# Editing a minibinder against a Hymenobacter DUF4907 protein

The target is a DUF4907 domain-containing protein from Hymenobacter.

Target sequence: MKKLLFLGACLVALTSQPVMAQTGGPDVIVMSVRMGGLGKTRVVLAYSGGKTEEKMIKNASNSDKAQDEAAAAYQEIIAGLYQQGYSLKSTFVEFQGSVSTLVFVKGQ

Starting binder: DFASYLFPDPDEAKLFRLILEIARLKFIIAMLQELTEKYTRKRIFEGGKSGEKYDKPIEKNKARVAALQSEVAALLAESFSLYFSLVARANQ

All structures and binding outcomes here are computed predictions, and none comes from an experiment.

1. What does F27A do to the starting design, our first template? It is predicted to leave binding about the same. Neither Phe27 nor Ala27, in the binder's second helix, makes steady contact with the target, so the ring appears dispensable. The template stays.

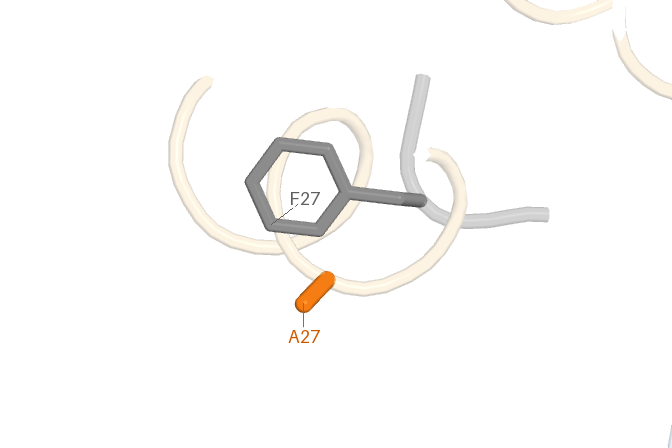
F27A, with no target residue near enough to draw; close-ups show the old side chain in gray, the new in orange and target residues in blue. The close-ups each come from a single predicted structure, whose polar contacts are dashed; the text goes by what most predictions agree on, which may be fewer bonds.

2. How does I22K+I44V+Y83P fare? It is computed to be strongly unfavorable, and the binder cannot be placed reliably. In the template, Ile22 rests on the target's Leu14, Ile44 on its Tyr47, Leu81 and Gln84, and Tyr83 on its Leu4, Gly8 and Leu11. A charge beside leucine, a shorter side chain and a proline within a helix could each contribute.

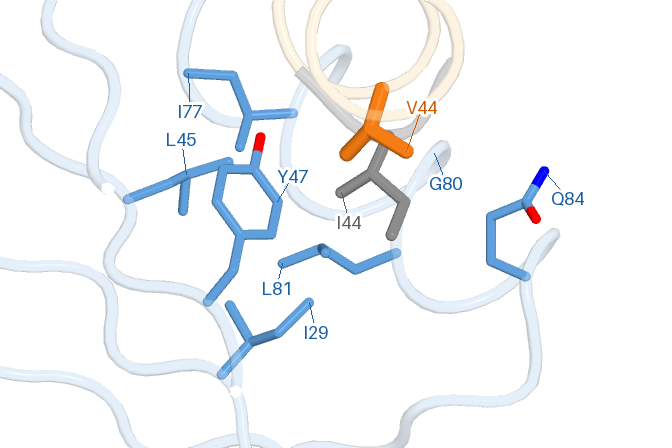
I44V amid the target's Leu45, Tyr47, Leu81 and Gln84.

3. Does L6Q matter? Predicted binding hardly moves. Position 6, in the binder's first helix, hydrogen-bonds to the target's Lys3 through its backbone, which glutamine can do as well as leucine. The edit is not kept.

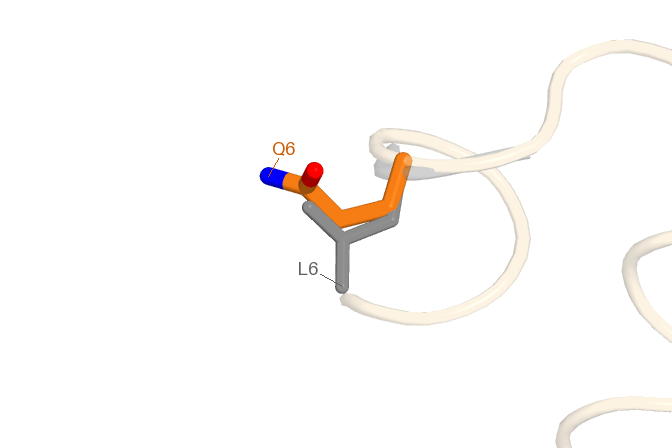
L6Q, with the old binder overlaid on the new pose and no target residue near enough to draw.

4. What comes of T36I+E46V? The pair is computed to be neutral and is set aside. Binder position 36 has no steady contact either way, while position 46 goes from grazing the target's Glu76 to grazing its Glu53 and Lys55. Nearby polar contacts rearrange without apparent benefit.

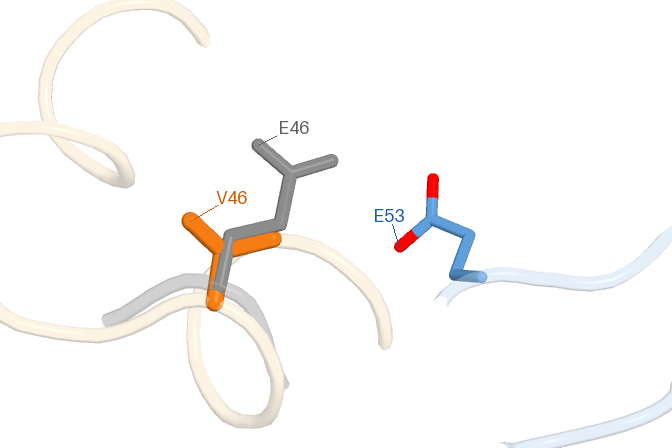
E46V beside the target's Glu53, with the old binder overlaid on the new pose.

5. And L15F+I22N+E46S? This design is predicted to impair binding, and its placement is uncertain. The template's Leu15 and Ile22 meet Leu7 and Leu14 on a hydrophobic target helix, while its Glu46 is peripheral. A bulky ring at 15 or a polar amide at 22 may suit that helix poorly, but the edits cannot be separated.

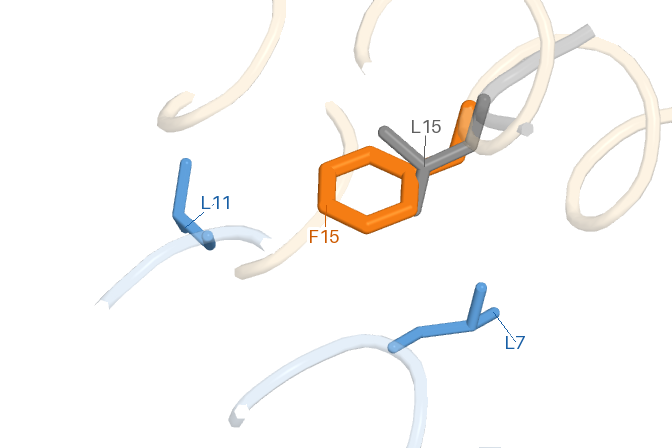
L15F near the target's Leu7 and Leu11.

6. What happens with R41M? It is predicted to improve binding. Arg41, in the binder's second helix, lies against the target's Tyr47, with a backbone hydrogen bond to it, but also brings a positive charge close to the target's Lys51. Met41 gives up that bond, stays against Tyr47 and reaches the target's Ile29 and Glu53, while the binder's Glu34 and Glu37 settle against Lys51 and Tyr47, respectively. A flexible, uncharged chain probably fits this partly hydrophobic spot better. This design becomes the template.

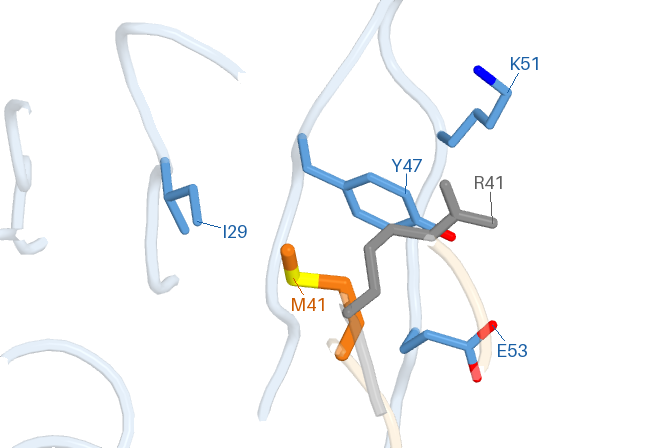
R41M among the target's Ile29, Tyr47, Lys51 and Glu53.

7. How does the new template take E37L+K42R? The result is computed to be unfavorable. The binder's Glu37 lies against the target's Tyr47, hydrogen-bonds to Ser48 and forms a salt bridge with Lys51, whereas Leu37 finds no steady partner. Arg42 preserves the salt bridge from the binder's Lys42 to the target's Glu53, so suspicion falls on position 37.

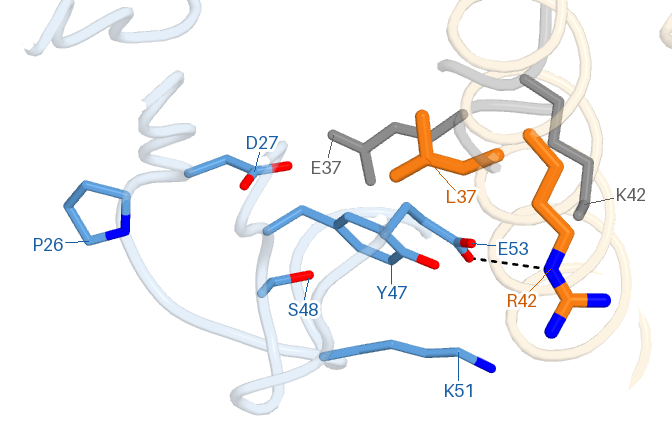
E37L+K42R with the target's Tyr47, Ser48, Lys51 and Glu53.

8. What about E37L alone? It too is predicted to impair binding. Here Leu37 meets the target's Gln84 and Tyr86, but it cannot reproduce glutamate's bonds to the target's Ser48 and Lys51. The new packing seems a poor trade for those polar contacts.

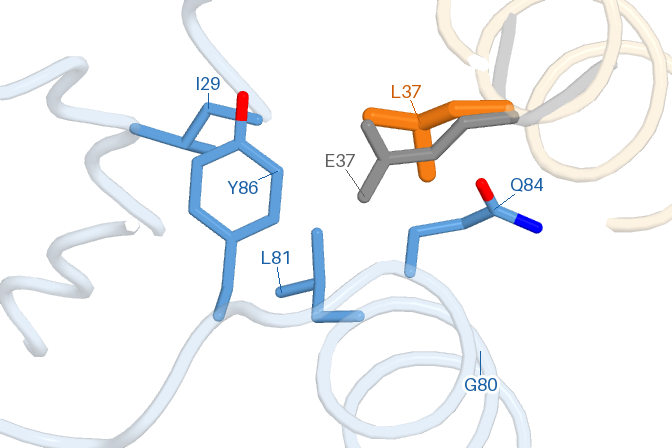
E37L near the target's Gln84 and Tyr86, with the old binder overlaid on the new pose.

9. And K42R alone? No real change in binding is predicted. Arg42 keeps the salt bridge to the target's Glu53 and adds a hydrogen bond to the backbone of its Glu54. Either positive residue seems to serve, and the template retains lysine.

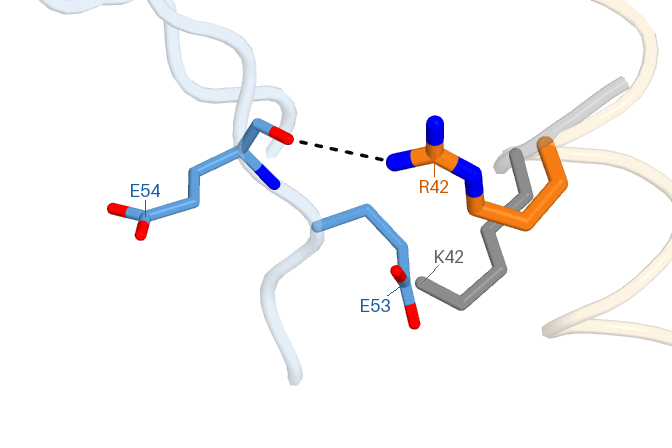
K42R beside the target's Glu53 and Glu54.

10. Where does M41F+F45Y+L86A lead? The combination is computed to be unfavorable. Phe41 still meets the target's Ile29 and Tyr47, trading its Glu53 for Pro26. Tyr45 keeps most of the binder's Phe45 contacts along the target's strands and adds a hydrogen bond to the backbone of Val43, while Ala86 still touches the target's Leu4. With so much preserved, the contacts do not explain the loss.

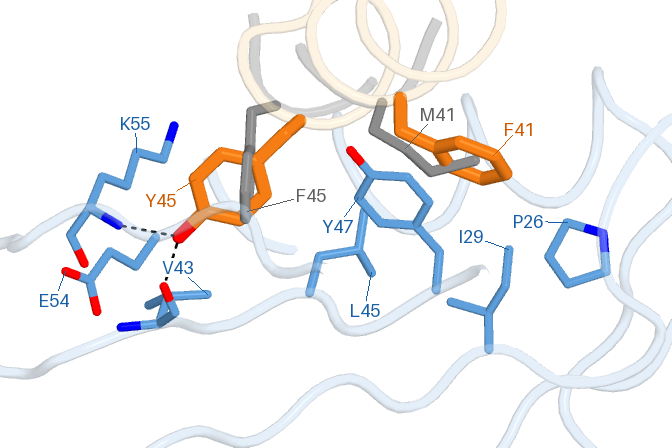
F45Y and M41F near the target's Ile29, Val43, Leu45 and Tyr47.

11. What is the effect of F45Y+Y83R+L86R? Binding is predicted to be severely impaired, and no dependable arrangement emerges. Besides adding a hydroxyl at 45, this design puts two charges in the binder's third helix, where Tyr83 and Leu86 cover the target's Leu4 and Tyr83 also meets Gly8 and Leu11. That greasy surface is probably a poor home for arginine, though no edit is isolated.

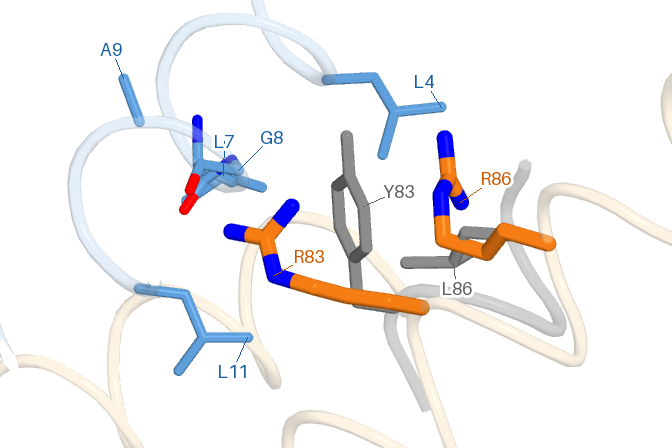
Y83R and L86R by the target's Leu4, Gly8 and Leu11, with the variant overlaid on the earlier pose.

12. How does K26P+E37P turn out? It is predicted to impair binding. The binder's Lys26 hydrogen-bonds to the backbone of the target's Leu14 and Gln17 and leans on Val19, whereas Pro26 only touches the target's Met20. Pro37 stays against the target's Tyr47 but loses the bonds to Ser48 and Lys51. Both prolines may also strain the binder's second helix.

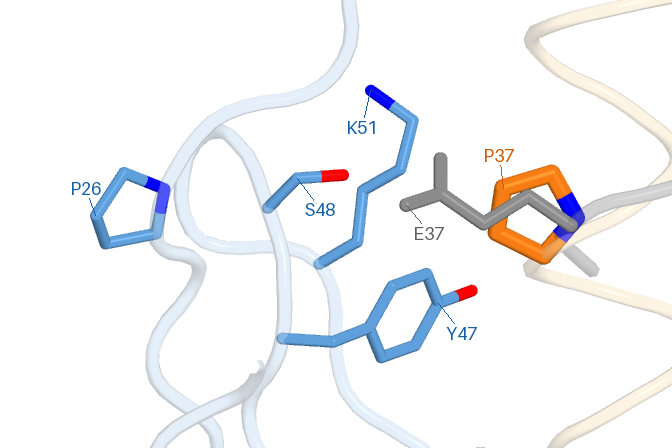
E37P near the target's Pro26, Tyr47, Ser48 and Lys51.

13. Does L15V make a difference? It is computed to be roughly neutral. The smaller Val15 still reaches the target's Leu7, and the binder's Phe16 and Tyr83 pick up contacts on the same target helix, while some contacts elsewhere lapse. The template is unchanged.

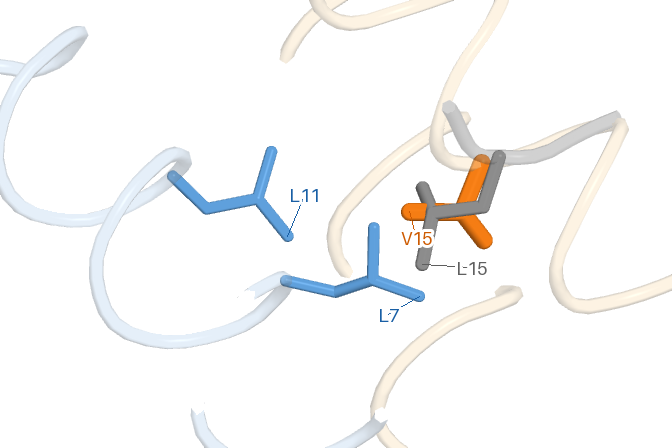
L15V next to the target's Leu7 and Leu11.

14. What follows from F45N+F80L? The pair is computed to be highly unfavorable, leaving the binder's position in doubt. The template's Phe45 lies across the target's strand residues Val43 to Leu45 and Glu53 to Lys55, and reaches Ile77. Its Phe80 covers the target's Leu11 and Thr15. A small polar asparagine probably fills the first site badly, though losing the ring at 80 may also matter.

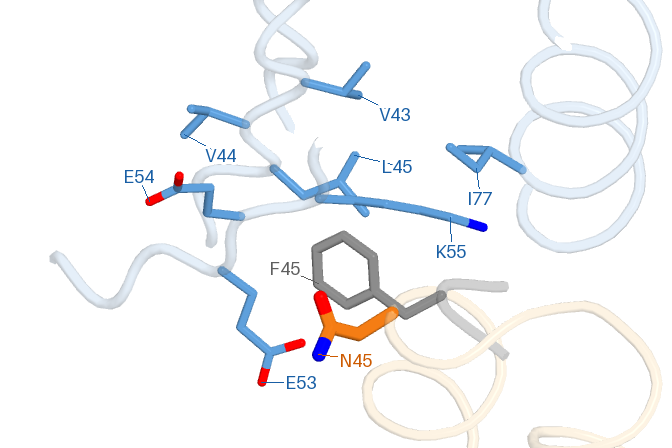
F45N among the target's Val43, Leu45, Glu53, Lys55 and Ile77.

15. What does F45R do? This single edit is predicted to impair binding sharply, with no trustworthy placement of the binder. The target's Glu53 and Glu54 might look inviting for arginine, but the binder's Phe45 also covers the target's Val43, Leu45 and Ile77. The site appears to need hydrophobic packing more than a complementary charge.

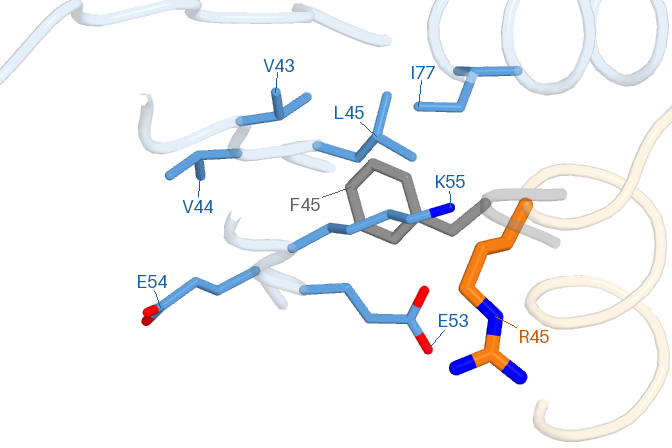
F45R with the target's Val43, Leu45, Glu53, Glu54 and Ile77.

16. What of F16E+I22Y+L86Y? The design is computed to be very unfavorable, and how it would sit is unclear. The template's Phe16, Ile22 and Leu86 touch the target's Leu7, Leu14 and Leu4, respectively. Placing a charge and two large rings along this row of leucines may spoil the fit, but no single edit can be blamed.

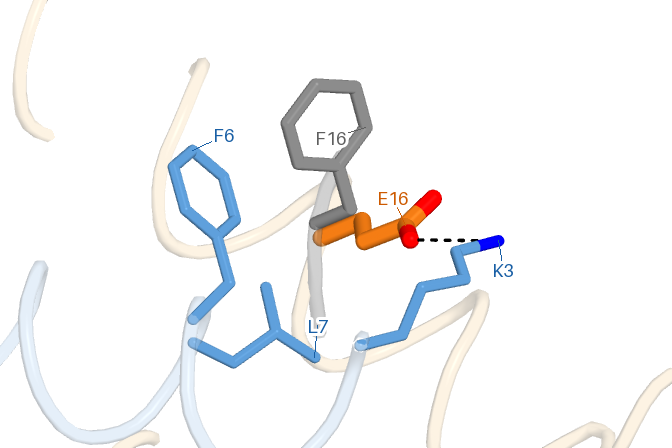
F16E near the target's Lys3, Phe6 and Leu7.

17. How does P8K+F45W perform? It is predicted to improve binding. Pro8, in a binder loop, only brushes the target's Lys3, and Lys8 has no steady contact. Trp45 covers much the same target surface as phenylalanine, including Val43, Leu45 and Ile77, and hydrogen-bonds to Glu53 in place of the backbone bond to Lys55. The contacts hint at tryptophan as the cause, but neither edit is tested alone. Both enter the template.

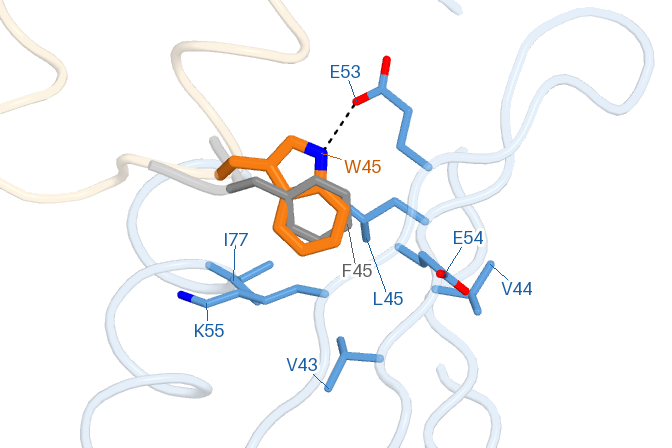
F45W against the target's Val43, Leu45, Glu53 and Ile77.

18. What does E37L+K42R do on this template? It is computed to be strongly unfavorable, and the binder shifts. Leu37 touches only the target's Gln84, giving up glutamate's contacts with Pro26, Tyr47, Ser48 and Lys51. Arg42 forms a salt bridge to the target's Glu53, which Lys42 lacks in this template, yet that does not compensate. The earlier single edits point to the loss of the binder's Glu37 as the likely cause.

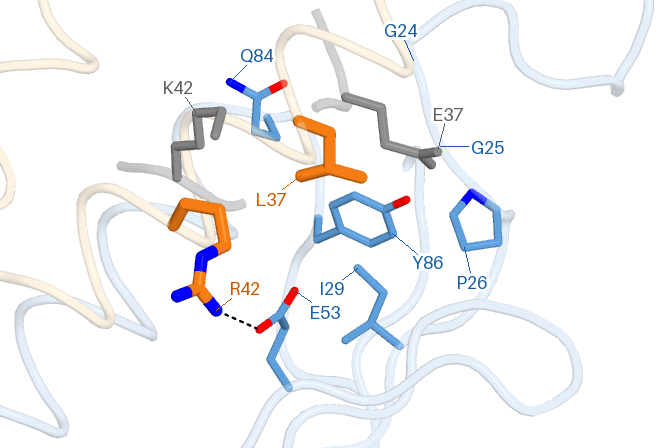
E37L+K42R with the target's Pro26, Glu53, Gln84 and Tyr86.

19. What results from L15V+W45I+S79G? Together they are predicted to improve binding. Val15 stays on the target's Leu7, while Gly79 only skims the target's Leu11, which Ser79 rests against. Ile45 loses the target's Val43 and Ile77 and the hydrogen bond to Glu53, but gains Val44 and restores the backbone bond to Lys55, so a ring is apparently not required. L15V is neutral on an earlier template, and the gain cannot be assigned to one edit. All three are kept.

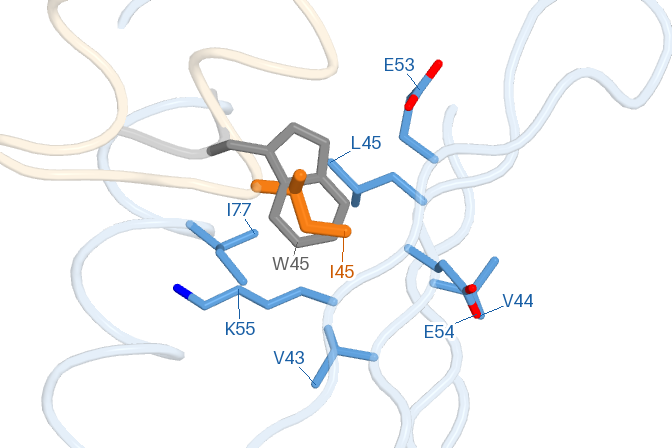
W45I among the target's Val44, Leu45, Glu53, Glu54 and Lys55.

This design is the best overall, carrying P8K+L15V+R41M+F45I+S79G relative to the start. It is predicted to bind far better than the starting binder, and its interface is modelled with confidence.

Final binder: DFASYLFKDPDEAKVFRLILEIARLKFIIAMLQELTEKYTMKRIIEGGKSGEKYDKPIEKNKARVAALQSEVAALLAEGFSLYFSLVARANQ

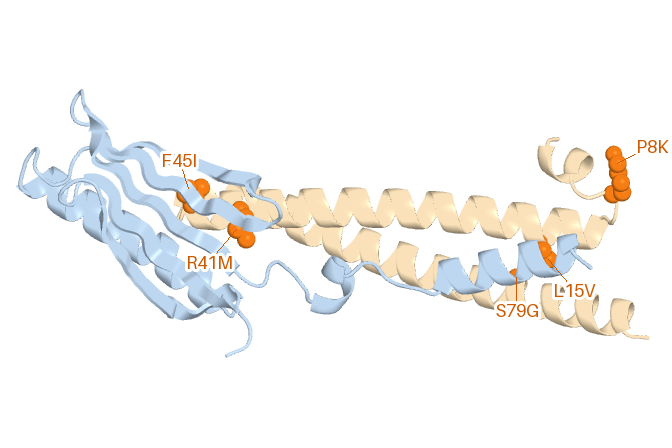
The final complex, with the target in pale blue, the binder in pale orange and side chains that differ from the start as orange spheres.

The predictions favor a binder that covers two regions of this target. One is the helix bearing the target's Leu4, Leu7, Leu11 and Leu14, met by hydrophobic side chains at binder positions 7, 15, 16, 19, 22, 80, 83 and 86. Leucine or valine serves at 15, and the binder's Lys26 hydrogen-bonds to the target backbone at the helix's end. Designs that bring charges or proline to this face fare poorly, although always with several edits at once.

The other region centers on the target's strands. Here the predictions favor methionine at binder position 41, against the target's Ile29 and Tyr47, and a sizable hydrophobic residue at 45, such as isoleucine, tryptophan or phenylalanine, beside the binder's Ile44. They also favor glutamate at 37, facing the target's Ser48 and Lys51, and accept lysine or arginine at 42, facing its Glu53. The clearest things to avoid are arginine at 45 and leucine in place of the binder's Glu37.